Engineer: Which surface of the bacterial RteC protein does this nanobody cover?

Analyst: Mainly a polar loop and the start of the helix after it, plus a neighbouring stretch bearing lysines. All structures and binding effects here are computed predictions, not experimental findings.

Engineer: The target sequence is: MKQYLFTGRGKNALKKLFIQKVQATITAEMELLNLKIQYPSQFQNRISSLPPSPLYLTDNTNLVEIMELISGLFLSQRVVTHAGTKSPLTEIGRAFEHLFNIKLGDVHKKHESVIKRKPSKATEFLDTLRKAIAEESKKKGYL

The starting nanobody, our first reference, is: DVQLQASGGGSVQAGGSLRLSCVASQNDIDYDGFGWYRQVPGSQRERVALISDRGTKYAGSVEGRFTISRDNAKNSIYLQMNNLKPEDSAVYYCRARGDYNYWGQGTQVTVSS

A model of the two together, with the target as the first chain:
């Protein structure tokens, strides 16, 4: 028998609160799932109806960096809709707006701006990401 | 490139009010949002207030005393600062987020006790 005696007075209250939050989250997800089953056409392509993402960008993140990701994914043709067809650029853009709680504006215009950048700048953030992964791999001895 | 021009700083006694203004040079850019930040020498710049289509947010130390607002017709962002305290003394910077983060040059606020 394990219990959170006094060492867990505040911890027991925090654990109870955490469990209550998990239970409420599960209940809400089950209710949402039931709605998706009953009304499947209304839930397809409705990013704006999802709960807010818990993820945010740092204050010093430039939104053109996010557009590099979106443009790359779009051009890769690896992103598809529920039906398996190539995703429109706008759908990828809306997904990123939801993921990071940002406003990108005219995603087509922003995509063109990425493409028009000088070669040294067009993939600047993607290159930063590539280097970050390579450095971590090297640091951990896998290279 | 976008330029932000901040103004409205000055010296006031504790309990006083000031209104900071920030004018963006271009109004045809899709900005994600705007903010006011402040910095005391030797410290990191701290977020004071944010405004976007998703609403407003304030640092706890200024909540209820400061109000951020936006006037799209004048392409301006404001920070109304009421009931000022000596600890509010700092250089205040406005910021706009778009493709890049655009910063104003700062305006000094000094609150004397």
């Amino acid at each position: 028998m394990k219990q959170y005696l006094f060492t867990g007075r505040g911890k027991n209250a925090l654990k109870k609160l955490f469990i209550q939050k998990v239970q409420a989250t599960i209940t809400a997800e089950m209710e949402l799932l039931n709605l998706k089953i009953q009304y499947p056409s209304q839930f397809q392509n409705r990013i704006s109806s999802l709960p807010p993402s818990p993820l945010y960008l740092t204050d010093n993140t430039n939104l053109v960096e996010i557009m590099e990701l979106i443009s790359g994914l779009f051009l890769s043709q690896r992103v598809v809709t529920h039906a398996g067809t190539k995703s429109p650029l706008t759908e990828i853009g809306r997904a990123f707006e939801h993921l990071f709680n940002i406003k990108l504006g005219d995603v087509h215009k922003k995509h063109e701006s990425v493409i028009k950048r000088k070669p040294s700048k067009a993939t600047e953030f993607l290159d930063t990401l590539r280097k970050a992964i390579a450095e971590e791999s090297k640091k951990k001895g896998y290279l | 490139d976008v330029q932000l021009q901040a103004s409205g700083g000055g010296s006031v006694q504790a309990g006083g009010s000031l209104r900071l203004s920030c004018v963006a040079s271009q109004n045809d850019i899709d900005y994600d949002g705007f903010g006011w930040y402040r910095q005391v020498p030797g410290s990191q710049r701290e977020r004071v207030a944010l405004i976007s289509d998703r609403g407003t947010k304030y640092a706890g130390s200024v909540e209820g005393r400061f109000t951020i607002s936006r006037d799209n017709a004048k392409n301006s962002i404001y920070l109304q600062m009421n009931n000022l305290k000596p600890e509010d003394s700092a250089v205040y910077y406005c910021r706009a987020r778009g493709d890049y983060n655009y910063w104003g040059q700062g305006t000094q606020v000094t609150v004397s006790s």

Numbering is sequential along each chain. If the binder's asparagine 101 to histidine were the only difference from the reference, would binding stay the same?

Analyst: No, it is predicted to decrease. This CDR3 asparagine hydrogen-bonds to the target's Asn62 and to the backbone of Asp59, Asn60 and Thr61. Histidine yields no reliable pose, perhaps because its ring fits poorly against that loop. We keep asparagine.

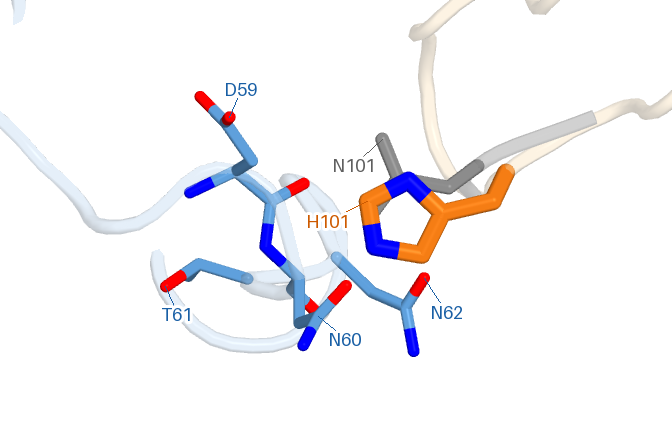
Asparagine 101 to histidine beside target Asp59 through Asn62, with the old side chain gray, the new one orange and target residues blue. Throughout, dashed lines are the polar contacts of just the one model drawn; the text counts only contacts that most of the models share.

Engineer: Is glycine 33 to asparagine tolerated without loss of affinity?

Analyst: Yes, and predicted affinity even improves. Neither residue makes lasting contact with the target from this CDR1 position, so contacts don't explain the gain. This design becomes the reference.

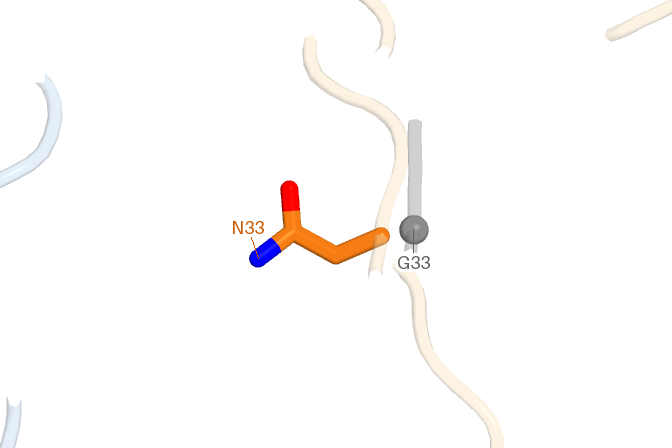
Glycine 33 to asparagine, with no target residue near enough to draw.

Engineer: Does glycine 55 to tyrosine leave binding intact?

Analyst: Yes, and the model has it improving. Glycine offers no stable contact here in CDR2, whereas tyrosine rests against the target's Tyr56. The added aromatic surface probably helps, and the mutation carries forward.

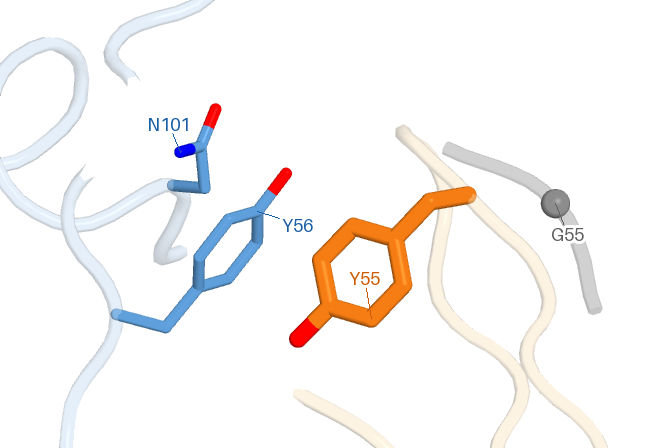
Glycine 55 to tyrosine near target Tyr56 and Asn101.

Engineer: What do tyrosine 31 to leucine and glycine 98 to alanine together do to affinity?

Analyst: Nothing meaningful; predicted affinity holds steady. Either residue at CDR1 position 31 only grazes the target's Lys103. In CDR3, alanine keeps glycine's backbone hydrogen bond with target Leu63, though the binder's Asp99 loses its packing and salt bridge with target Lys110. Neither mutation is adopted.

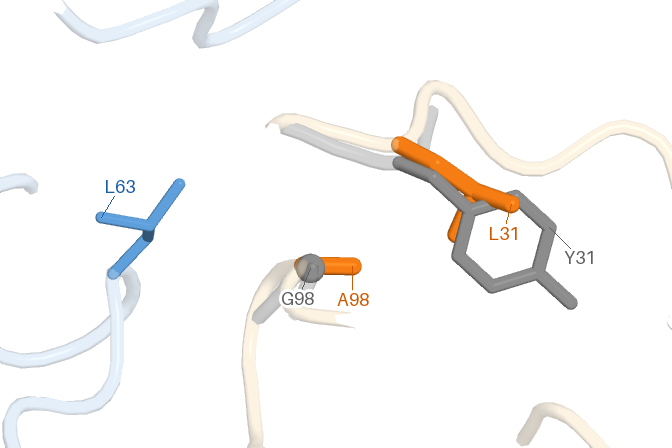
Glycine 98 to alanine and tyrosine 31 to leucine, with target Leu63.

Engineer: If threonine 56 to alanine and glycine 98 to alanine were the only differences, would binding stay the same?

Analyst: No, it is expected to fall sharply. The binder's Thr56, in CDR2, has no persistent target contact, while Gly98 bonds to the target's Leu63 backbone. The design has no dependable pose, and this pair alone can't tell us which mutation is responsible.

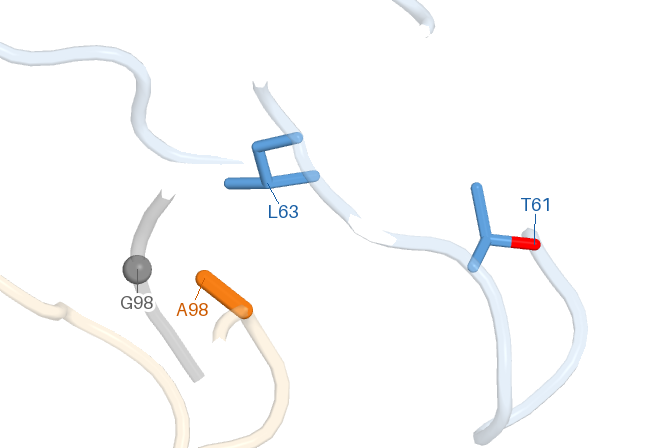
Glycine 98 to alanine, overlaid on the earlier design's pose, near target Thr61 and Leu63.

Engineer: Is glycine 98 to alanine tolerated by itself?

Analyst: No, much of the predicted affinity is lost, and again the pose is uncertain. A methyl group may crowd the close backbone pairing with target Leu63. That cannot be an absolute barrier, since alanine is accommodated alongside the binder's Leu31, a difference the contacts leave unexplained. Glycine stays.

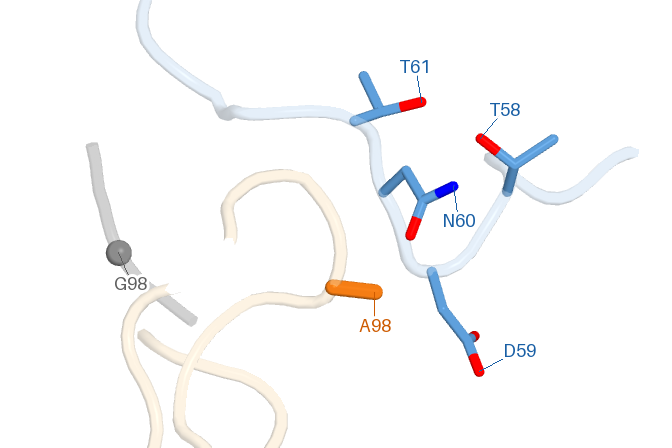
Glycine 98 to alanine, overlaid on the earlier design's pose, near target Thr58 through Thr61.

Engineer: Does leucine 50 to isoleucine leave binding intact?

Analyst: Yes, essentially untouched in the prediction. Both side chains merely brush the target's Asp59 from CDR2, so moving the branch point probably matters little. The reference keeps leucine.

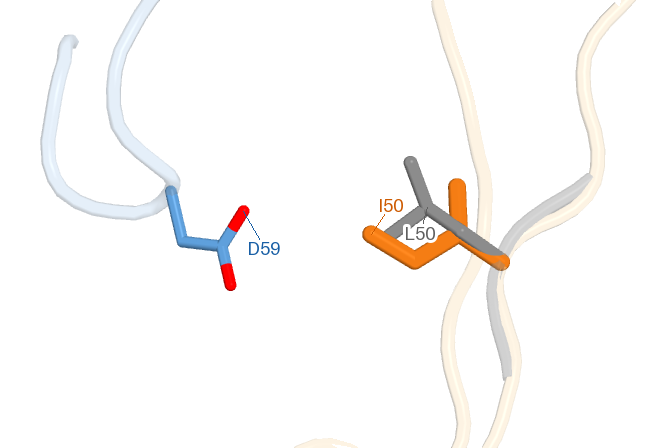
Leucine 50 to isoleucine near target Asp59.

Engineer: What does aspartate 32 to tryptophan do to affinity?

Analyst: It lowers predicted affinity greatly. This CDR1 aspartate nestles against the target's Leu63 and Ile102 and hydrogen-bonds to the Lys103 backbone. With tryptophan, no convincing pose emerges. The large ring probably neither fits nor replaces that bond, so aspartate remains.

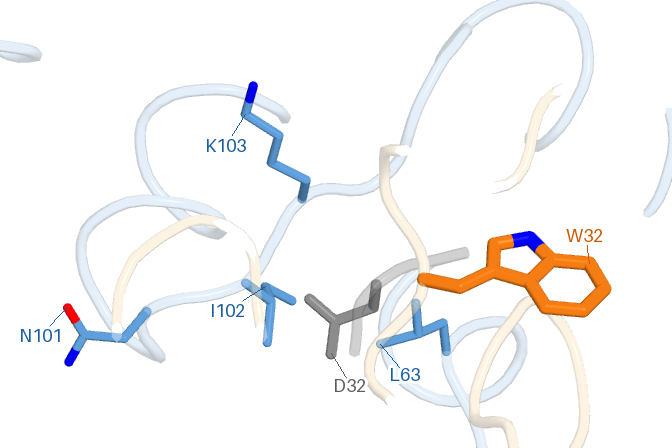
Aspartate 32 to tryptophan among target Leu63, Ile102 and Lys103.

Engineer: With asparagine 101 to proline as the only change, would binding stay the same?

Analyst: No, the model shows a steep decrease. The hydrogen bonds to target Asp59 through Asn62 give way to a faint contact with Asn62. Proline lacks a backbone NH and restricts the chain's shape, either of which could spoil the pairing. It is not kept.

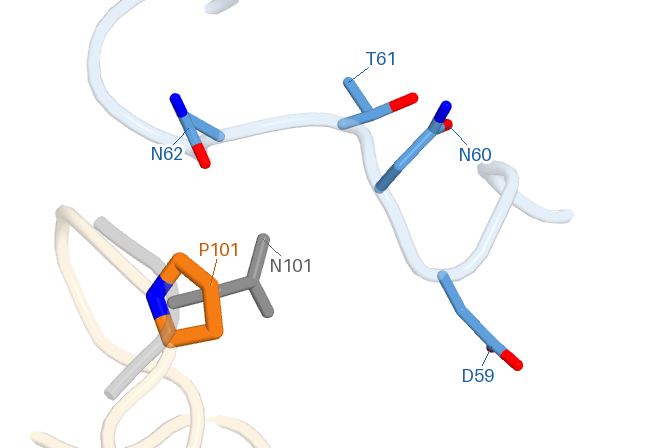
Asparagine 101 to proline beside target Asp59 through Asn62.

Engineer: Is arginine 97 to asparagine tolerated without loss of affinity?

Analyst: No, the predicted loss is large. This CDR3 arginine hydrogen-bonds to the target's Thr58 backbone and lies against Leu63; asparagine, seemingly too short, only skims Thr61 and Leu63. The binder's Asp32 gains contact with target Lys103, but its Asp99 stops packing against target Lys110 and its Asn101 loses the bond to target Asn60. Arginine stays.

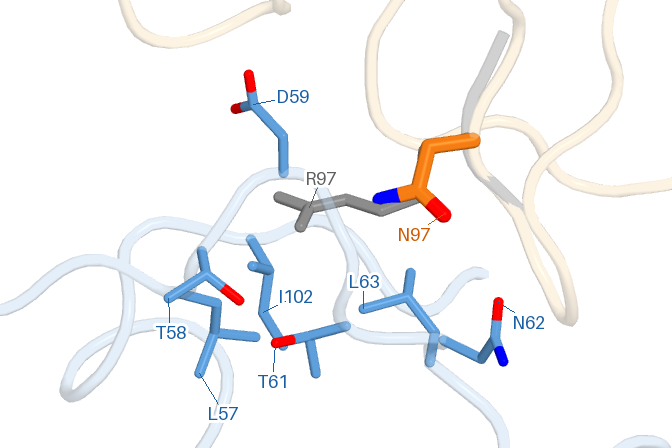
Arginine 97 to asparagine near target Thr58, Thr61 and Leu63.

Engineer: Does tyrosine 100 to phenylalanine leave binding intact?

Analyst: Yes, computed binding is about the same. Both rings sit against the target's Asn62 and Val64 from CDR3, suggesting the hydroxyl adds little. The binder's Asn101 does lose its bond to target Asp59. The reference is unchanged.

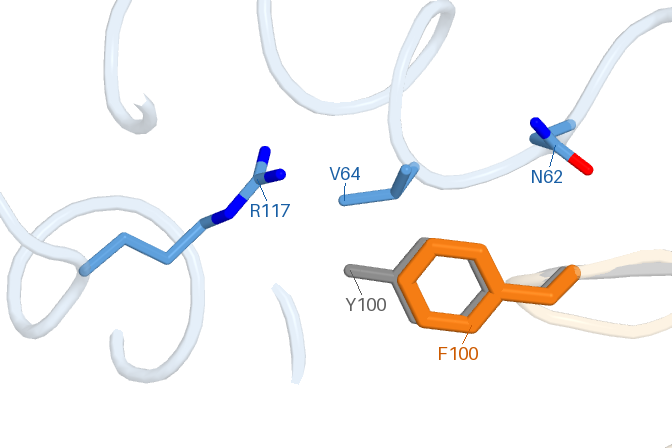
Tyrosine 100 to phenylalanine near target Asn62, Val64 and Arg117.

Engineer: What does arginine 95 to proline do to affinity?

Analyst: It cuts predicted affinity severely. At the base of CDR3, arginine hydrogen-bonds to the target's Asp59 backbone. Proline leaves the pose unresolved, plausibly by removing that bond and distorting the strand leading into the loop. We retain arginine.

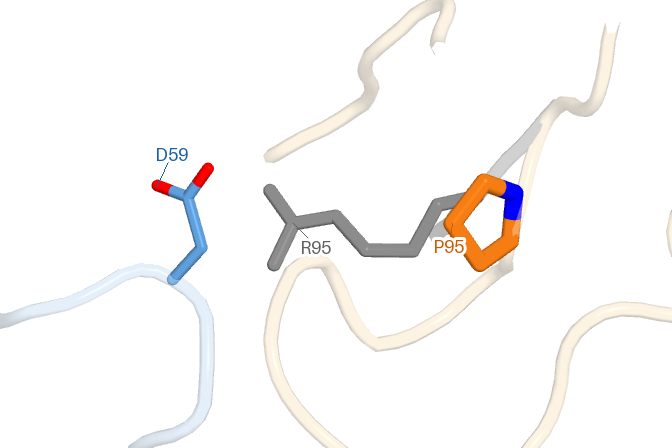
Arginine 95 to proline, overlaid on the earlier design's pose, near target Asp59.

Engineer: If asparagine 101 to leucine were the only difference, would binding stay the same?

Analyst: Yes, it is predicted to stay about level. Leucine gives up asparagine's side-chain hydrogen bonds but keeps the backbone bond to target Asn62 and leans on Asn60. The binder's Tyr37 also stops packing against target Asp59. Given histidine and proline, shape and backbone pairing may matter more here than polarity. The reference keeps asparagine.

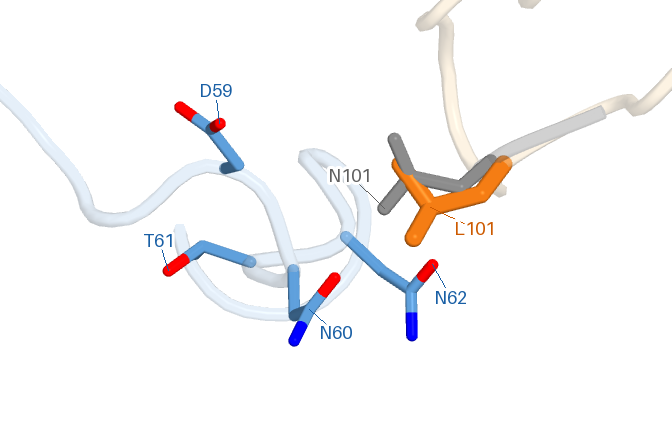
Asparagine 101 to leucine beside target Asp59 through Asn62.

Engineer: Are aspartate 28 to isoleucine and tyrosine 31 to leucine tolerated together?

Analyst: Yes, and modelled affinity improves. Position 28 loses a marginal contact with target Lys109, and position 31 still only grazes Lys103. Nearby, the binder's Ile29 gains a backbone hydrogen bond to target Lys103 and its Asp32 settles against that lysine, while its Asp30 leaves target Gly105. CDR1 may be seating differently, but neither mutation can take sole credit. Both enter the reference.

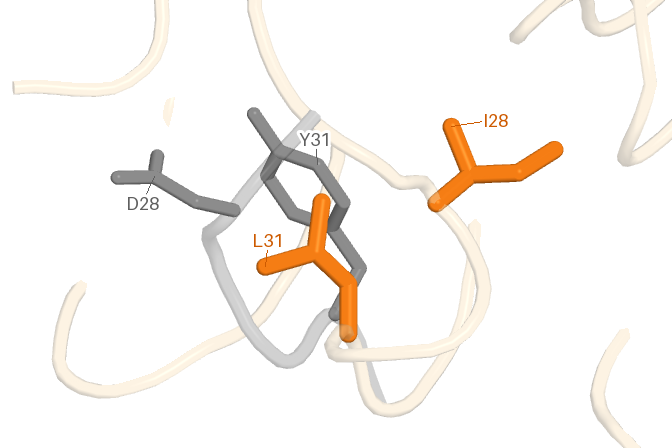
Tyrosine 31 to leucine and aspartate 28 to isoleucine, with no target residue near enough to draw.

Engineer: Does aspartate 32 to tyrosine leave binding intact?

Analyst: No, it badly impairs predicted binding. Aspartate fits against target Leu63, Ile102 and Lys103, bonding to the lysine's backbone. Tyrosine, like tryptophan, gives no trustworthy pose, suggesting this spot suits a small hydrogen-bond acceptor over an aromatic ring. Aspartate stays.

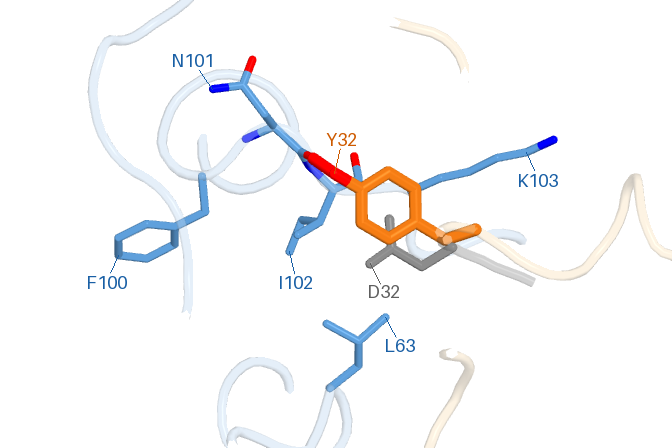
Aspartate 32 to tyrosine among target Leu63, Ile102 and Lys103.

Engineer: What does tyrosine 55 to valine do to affinity?

Analyst: It lowers predicted affinity. Tyrosine now lies against the target's Tyr56 and Asn101, whereas valine scarcely reaches Tyr56. The binder's Asp32 also loses its packing with target Lys103. Like glycine, valine appears too small, so tyrosine remains.

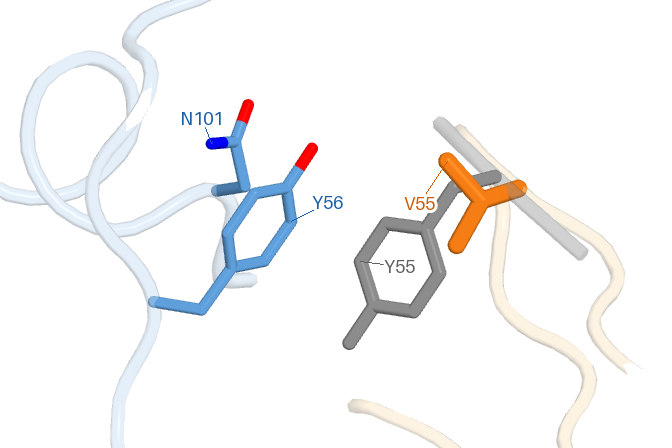
Tyrosine 55 to valine near target Tyr56 and Asn101.

Engineer: If tyrosine 100 to phenylalanine were the only difference from the current reference, would binding stay the same?

Analyst: Yes, it is again expected to be similar. Contact with target Asn62 and Val64 persists, so the ring seems to do the work. The mutation is not adopted.

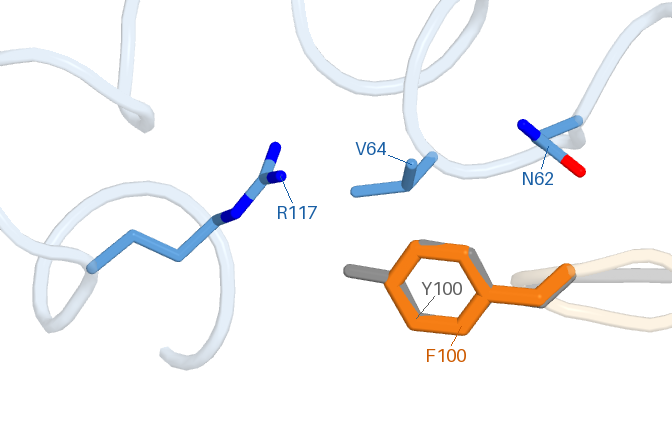
Tyrosine 100 to phenylalanine beside target Asn62, Val64 and Arg117.

Engineer: Which design is best overall?

Analyst: The one combining aspartate 28 to isoleucine, tyrosine 31 to leucine, glycine 33 to asparagine and glycine 55 to tyrosine. It is predicted to bind far better than the start, with a confidently modelled interface.

Its sequence is: DVQLQASGGGSVQAGGSLRLSCVASQNIIDLDNFGWYRQVPGSQRERVALISDRYTKYAGSVEGRFTISRDNAKNSIYLQMNNLKPEDSAVYYCRARGDYNYWGQGTQVTVSS

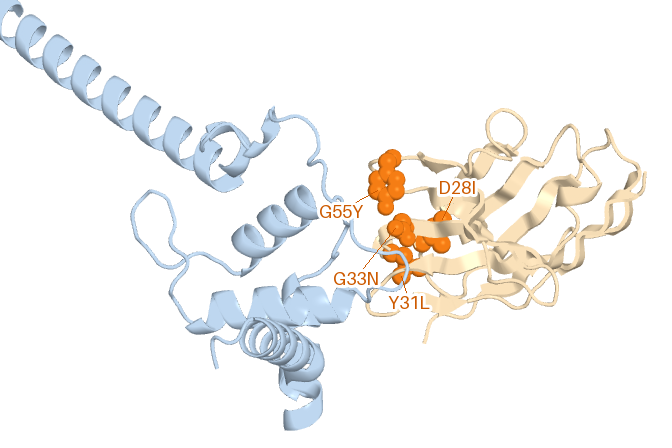
The whole final complex, with the target pale blue, the binder pale orange and side chains that differ from the start as orange spheres.

Engineer: So what does this target want from a binder?

Analyst: The predictions favor a CDR3 that follows the target's backbone from Thr58 to Val64. On the binder, that means long hydrogen-bond donors in Arg95 and Arg97, glycine as the safer choice at 98, an aromatic ring at 100, and asparagine or leucine at 101. Flanking this, they favor the binder's small Asp32 against the target's Lys103 backbone and its Tyr55 against the target's Tyr56. They also favor the binder's Asn33 and its Ile28 and Leu31 pair, apparently for indirect reasons.

The binder's Arg47, Asp53 and Asp99 form salt bridges with the target's Asp59, Lys103 and Lys110 respectively, and its Tyr37 bonds to that Asp59, though none of the four is varied here. In the binder, the predictions argue against aromatics at 32, small residues at 55, proline at 95 or 101, histidine at 101 and shortening Arg97.